Researcher: The target is tRNA-specific adenosine deaminase.

Target sequence: MIRMDIDTYFMSIAELVKKRSTCIKQHVGAVLVKDSYIISTGYNGAPRGLPHCSEETCLRQTLGSLEKSHLCRGVHAEQNTIIQAAIHGVSTENSTVYSTHFPCMSCTKILINAGVKEIVYARDYDLDNEIKMSMIRDAGVRVKKLLLSD

Starting minibinder: GFEEELRRELGEASRLLDEASADFRAEAAEIRRQFQAVLAAGGDERKEARIEAEMHRASMRHERREDRIMDRFVRRVQAIMPRMKAA

Predicted complex (target, then binder):
């Protein structure tokens, strides 16, 4: 019997977490793992305590320009894994993040400073990852794309 | 085996999350209808505020329901595979 790959195990959980996403544009899920234990999960959506995003409230849709995407109030899945670990009082040092999508620039910076040592992702998020990959390599963080058989 | 148990737990959690989402969508749609009716009648600041507060409460109940589903799921899968390690 072939043992289940542990990366496939945790990525499947990230895919489940993605179903909780409240963003109307893109659904992302993430799981933060340390010593084979799940220390937090995160999905993208509006900040806690604010209304969920909708067609009427989505600033990316109503503003119409990608140059104004920084005004989007959504918190990214990867950011939320770090935030939830902090709320739970658990160190993120030497952890692995499993994300359904390659992290954006801001998430990459946060993950590096949180002491994450490995980033495992399933899908490319945009077509140009070179600057993010260079930063990840220079920080000594391992990165791998998981090739899902299903 | 572990793979079968994991797939079963993933399927159950996914079904529960889908059910929660459908229930919330139906509740939110009703609340939105009430809000639109107030606007169509010319608006009413107090009614609008009450309905907005109702939507907020419904969203928080939904989030807590999903939290419970995920907490149960994590407990169950962590009990199944405590010894698996990355290759």

Modeller: Every structure and binding outcome here is a prediction, with no experimental measurement behind it.

Researcher: Is the M84A variant a stronger binder than the starting design?

Modeller: No, it is predicted to be equivalent. M84, on binder helix 2, only grazes target M4 and I6, and alanine makes no lasting contact, so there seems little to lose. Binder F24 gains packing against target H52, and the backbone of binder V77 hydrogen-bonds to target Y9. The start remains the current lead.

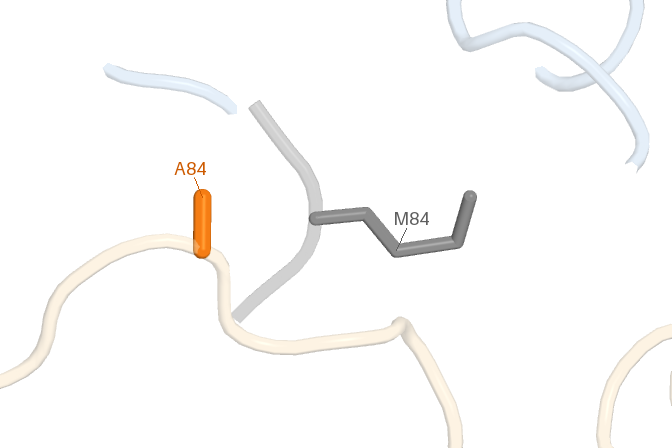
M84A, with the old side chain (gray) overlaid on the new (orange); target residues, otherwise blue, are too distant to appear. These views use one predicted model apiece and draw its polar contacts as dashes; the discussion ignores those that don't recur across predictions.

Researcher: Which direction does binding move with E3P and Q78V?

Modeller: Sharply downward in the prediction. Proline loosens the contact with target M4, and valine gives up glutamine's packing against target Y37 and I38. The pose shifts, and binder L10 leaves target L16. Proline may disturb helix 1 and valine may lack reach, but their effects cannot be separated.

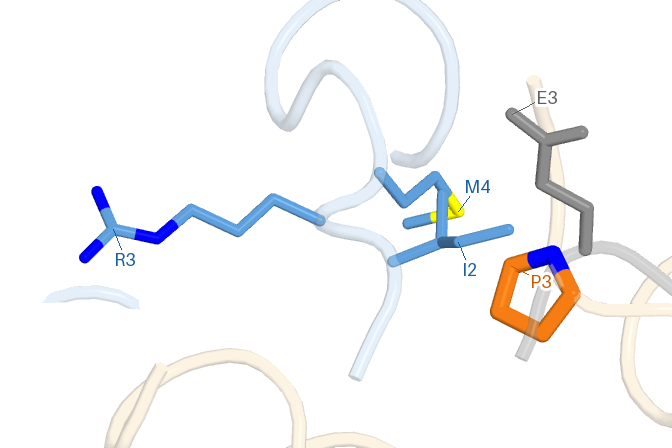
E3P beside target I2, R3 and M4.

Researcher: Tell me whether K85R with A86L improves affinity.

Modeller: No, predicted affinity is steady. Lysine only brushes target I6 and S36, arginine finds no stable partner, and position 86 has none before or after. This end of helix 2 appears to contribute little here.

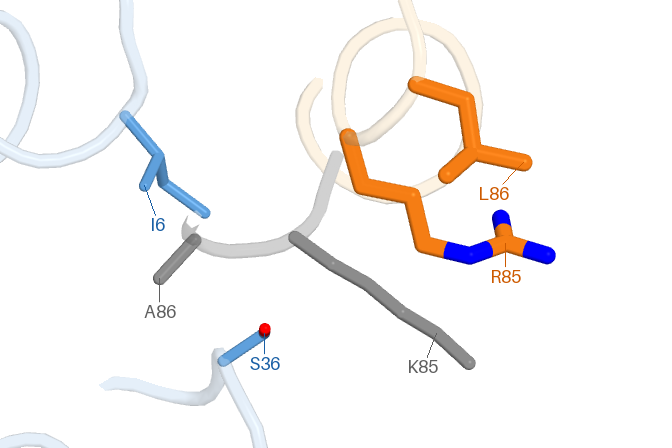
K85R and A86L with target I6 and S36.

Researcher: Is M81S a stronger binder than the current lead?

Modeller: No, it is modelled as equivalent. Methionine lies against target Y9, while serine sits among target I6, Y9 and F10 and hydrogen-bonds to the backbone of S36. Binder V77, I80 and M84 also gain contacts with target Y9. These additions may just offset the loss of a larger nonpolar side chain.

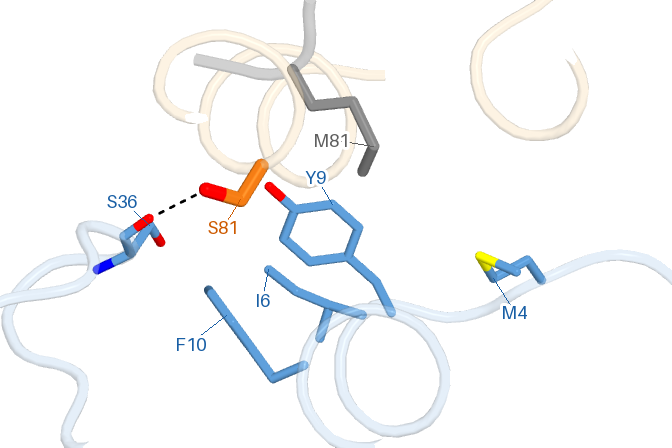
M81S among target M4, I6, Y9, F10 and S36.

Researcher: Which way does binding move with E4L and S59Q?

Modeller: Upward, by prediction, and both substitutions enter the current lead. Position 4 has no steady target contact either way. At 59, on helix 2, glutamine keeps serine's packing against target H52 and adds a hydrogen bond to that residue's backbone. The longer reach of its amide is a plausible explanation, though neither substitution is tested alone.

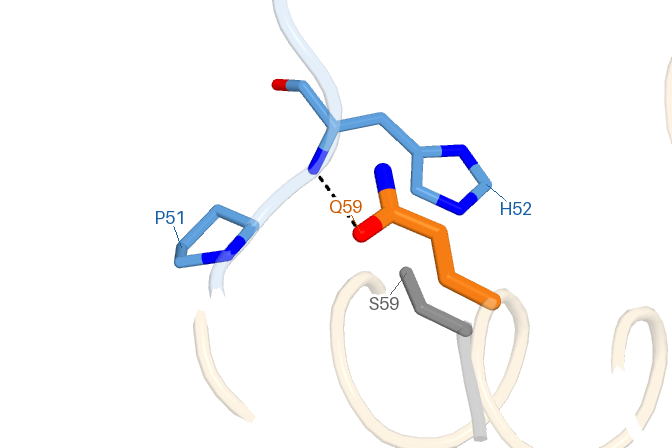
S59Q beside target P51 and H52.

Researcher: Does F73L improve affinity for the target?

Modeller: No, computed affinity drops. Phenylalanine on helix 2 spans target I13 and L16, whereas leucine reaches only I13. Binder V77 gains packing against target Y9, but binder L6 loses contacts with target M4 and Y9, and binder A13 with target L16. The broad ring probably fills this nonpolar patch better.

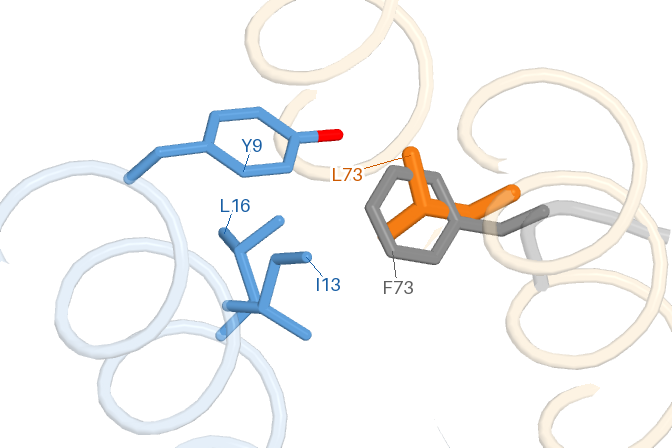
F73L with target Y9, I13 and L16.

Researcher: Is the Q78Y variant stronger than the current lead?

Modeller: No, it is predicted to be far weaker. Glutamine lies against target Y37 and I38 and hydrogen-bonds to the I38 backbone; tyrosine retains only the Y37 contact. Binder E3 and L6 also come off target M4, although binder V77 and M84 gain packing. A bulky ring seems a poor replacement for an amide along this target strand.

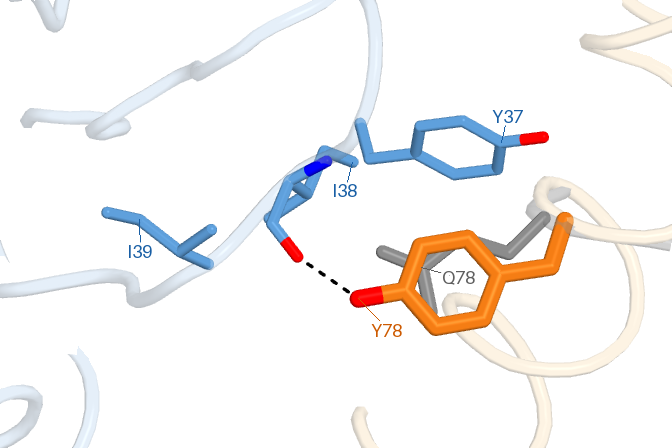
Q78Y beside target Y37, I38 and I39.

Researcher: Where does binding go with M70N?

Modeller: Downward in the model. Methionine on helix 2 rests on target L16, and asparagine trades that for a hydrogen bond to target T41. Some contacts form elsewhere, but binder L6 and L10 lose interactions with target Y9, and the backbone of binder E63 loses its bond to target R20. The polar contact apparently cannot repay the lost nonpolar packing.

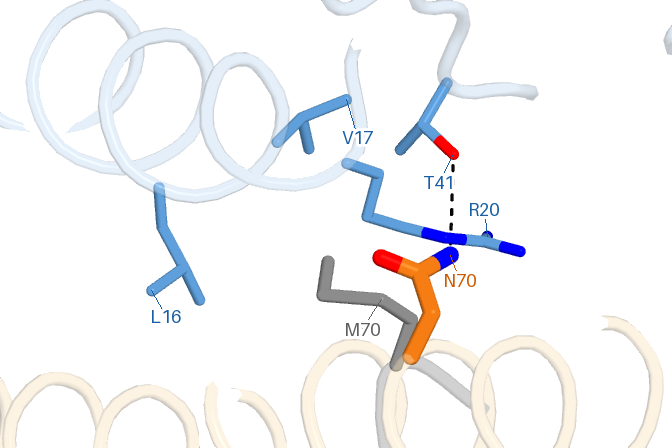
M70N with target L16, V17, R20 and T41.

Researcher: Tell me whether L10M improves affinity.

Modeller: No, predicted affinity falls. Leucine on helix 1 touches Y9, S12, I13 and L16 along the target helix. Methionine misses Y9, which also loses its hydrogen bond to the backbone of binder L6, and binder E3 leaves target M4. Branched leucine may fit here better than a flexible chain that is also nonpolar.

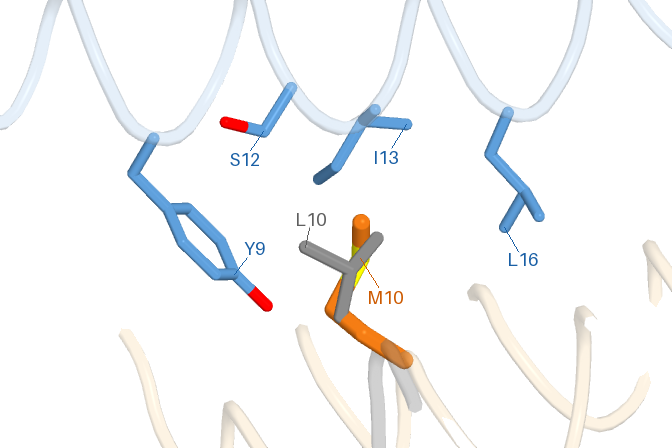
L10M against target Y9, S12, I13 and L16.

Researcher: Does P82G make a stronger binder than the current lead?

Modeller: Yes, it is predicted to be stronger, and it is carried forward. Proline only skims target Y37 and glycine makes no lasting contact, so contacts do not explain the gain. Proline lacks the backbone NH that helical hydrogen bonding needs, and removing it might let the end of helix 2 settle.

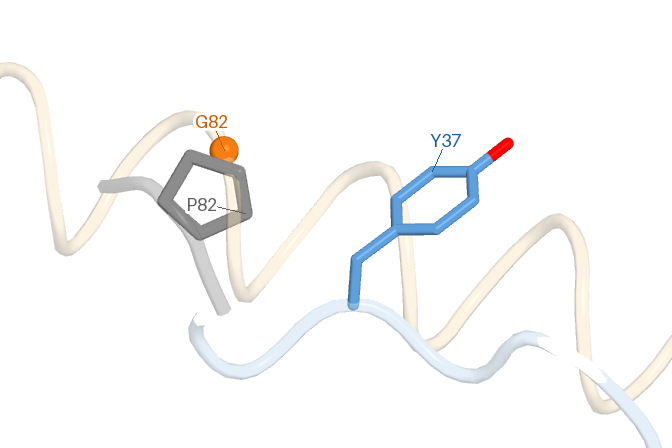
P82G near target Y37.

Researcher: Which direction does binding move with R7D and K85M?

Modeller: Nowhere; the prediction stays flat. On helix 1, arginine's packing against target M4 gives way to aspartate's faint contact with target Y9. Binder K85 now hydrogen-bonds to the backbone of target D35, and methionine forfeits that bond. Neither interaction appears essential.

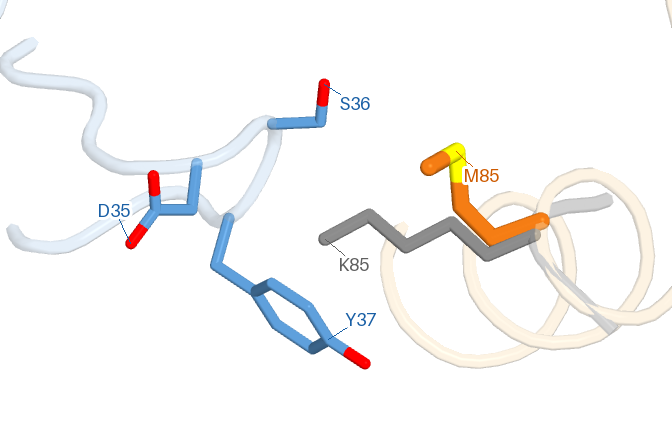
K85M beside target D35, S36 and Y37.

Researcher: Does R7K alone improve affinity?

Modeller: No, modelled affinity holds steady. Lysine keeps the positive charge but leaves target M4 and just brushes target Y9. Together with the previous round, this suggests that charge at binder position 7 matters little.

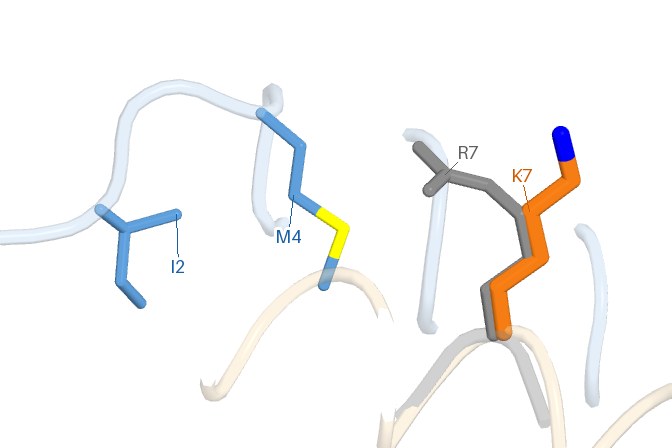
R7K near target I2 and M4.

Researcher: Is the variant with L6F and S14M stronger than the current lead?

Modeller: No, it is predicted to be weaker. Binder L6 meets target Y9 through packing and a backbone hydrogen bond; phenylalanine loses the bond but spreads over target M4, Y9, S12 and I13. Methionine leans on target K19, which serine hardly reaches. Meanwhile, binder L10 loses target Y9, S12 and I13. The ring may be displacing a useful neighbour, though either substitution could be responsible.

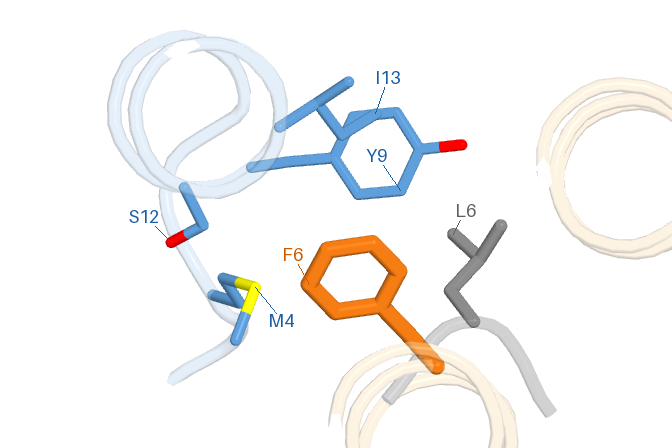
L6F among target M4, Y9, S12 and I13.

Researcher: Which way does binding go with A13Y and D18Y?

Modeller: Steeply downward in the prediction, with no reliable placement of the binder. In the current lead, A13 sits against target L16 and D18 forms a salt bridge with target K19. The tyrosines add bulk to helix 1 and remove that charge pairing. Either could hurt, but there are no trustworthy new contacts to judge from.

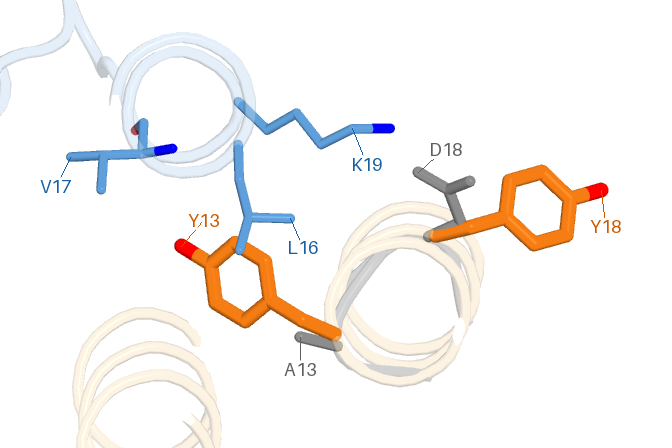
A13Y and D18Y laid onto the earlier design's pose, with target L16, V17 and K19.

Researcher: Tell me whether R7Y improves affinity.

Modeller: No, expected affinity is about the same. Tyrosine keeps arginine's contact with target M4 and adds packing against target Y9. With acidic, basic and aromatic residues all faring alike, binder position 7 looks permissive.

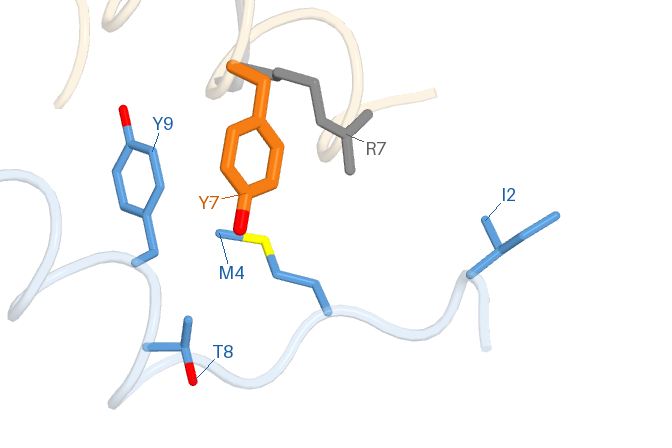
R7Y with target I2, M4, T8 and Y9.

Researcher: Is Q78N a stronger binder than the current lead?

Modeller: Yes, it is modelled as stronger and becomes the current lead. Like glutamine, asparagine touches target Y37 and I38 and hydrogen-bonds to the I38 backbone. Binder M81 and K85 gain packing against target Y37, and binder M70 against target R20, while binder A13 eases off target L16. The shorter amide may draw helix 2 closer while keeping a bond that neither valine nor tyrosine makes.

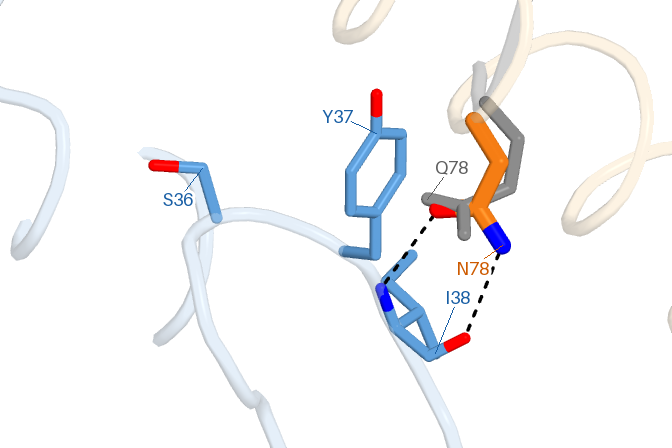
Q78N beside target S36, Y37 and I38.

Researcher: Which direction does binding move with A13W?

Modeller: Downward, as computed. Alanine now only grazes target L16, whereas tryptophan covers target I13, L16 and V17. However, binder S14 swaps its hydrogen bond to target K19 for packing against target L16, binder L17 leaves that leucine, and binder M70 leaves target R20. The large ring seems to gain its contacts at its neighbours' expense.

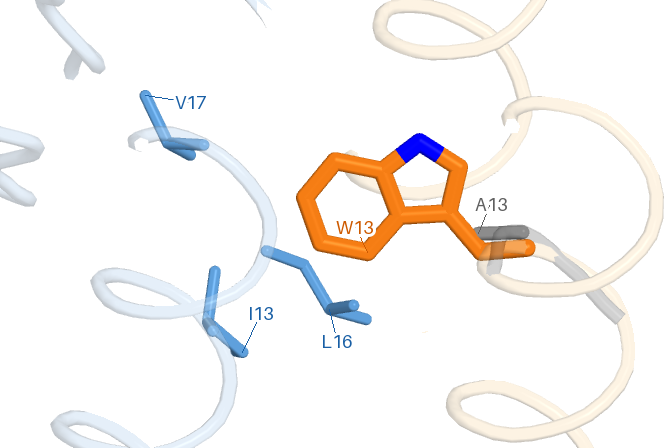
A13W against target I13, L16 and V17.

Researcher: Do E3W and M60H together improve affinity?

Modeller: No, predicted affinity is level. Tryptophan extends position 3's contact from target M4 to D5, I6 and Y9 as well, while histidine on helix 2 loses methionine's contact with target G49. Binder D67 gains a salt bridge to target R48, and binder L6 leaves target M4. The gains and losses may cancel, or each may be minor.

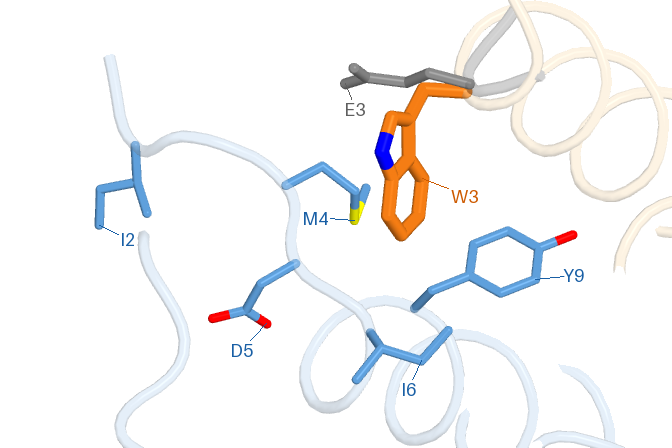
E3W with target I2, M4, D5, I6 and Y9.

Researcher: Is K85R on its own stronger than the current lead?

Modeller: No, it is predicted to be equivalent, so lysine stays. Both residues hydrogen-bond to the backbone of target D35 and lie against target Y37. Either long, basic side chain appears to serve.

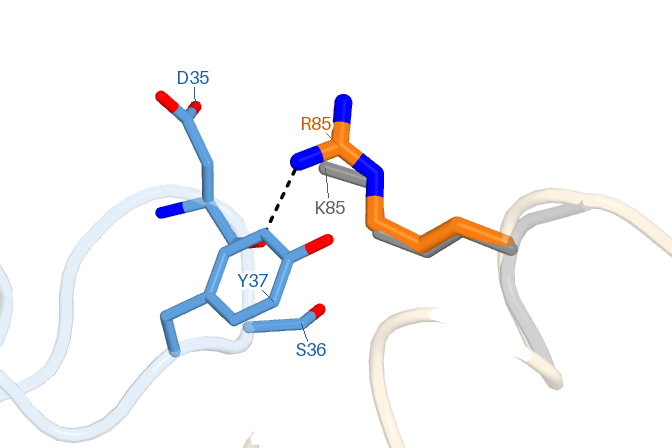
K85R beside target D35, S36 and Y37.

Researcher: Which design ranks best overall?

Modeller: The one carrying E4L, S59Q, Q78N and P82G. It is predicted to bind far better than the start, with a confidently modelled interface.

Final sequence: GFELELRRELGEASRLLDEASADFRAEAAEIRRQFQAVLAAGGDERKEARIEAEMHRAQMRHERREDRIMDRFVRRVNAIMGRMKAA

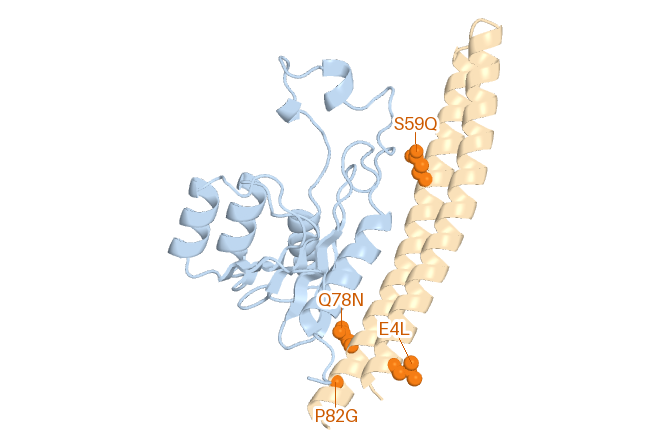
The final complex, with the target pale blue, the binder pale orange and side chains that differ from the start as orange spheres.

Researcher: What does this target want from a binder?

Modeller: The predictions favor well-fitted nonpolar side chains against the target helix bearing Y9, I13 and L16. On the binder, that means leucine at 6, 10 and 17, methionine at 70, phenylalanine at 73 and a small residue at 13. At the target's Y37 and I38 strand, they favor an amide at binder 78 that bonds to the backbone, asparagine above glutamine, with glycine preferred to proline at 82.

Polar contacts complete the modelled interface. Binder Q59 and E63 hydrogen-bond to target H52, binder D18 pairs with target K19, and binder E66 and D67 pair with target R20, although no round isolates their contributions. Binder positions 7, 81, 84, 85 and 86 tolerate the substitutions tried.

The predictions argue against shrinking binder F73, making M70 polar, exchanging L10 for methionine, or placing large rings at 13 or 78. They favor side chains that fit alongside their neighbours over those that simply touch more of the target.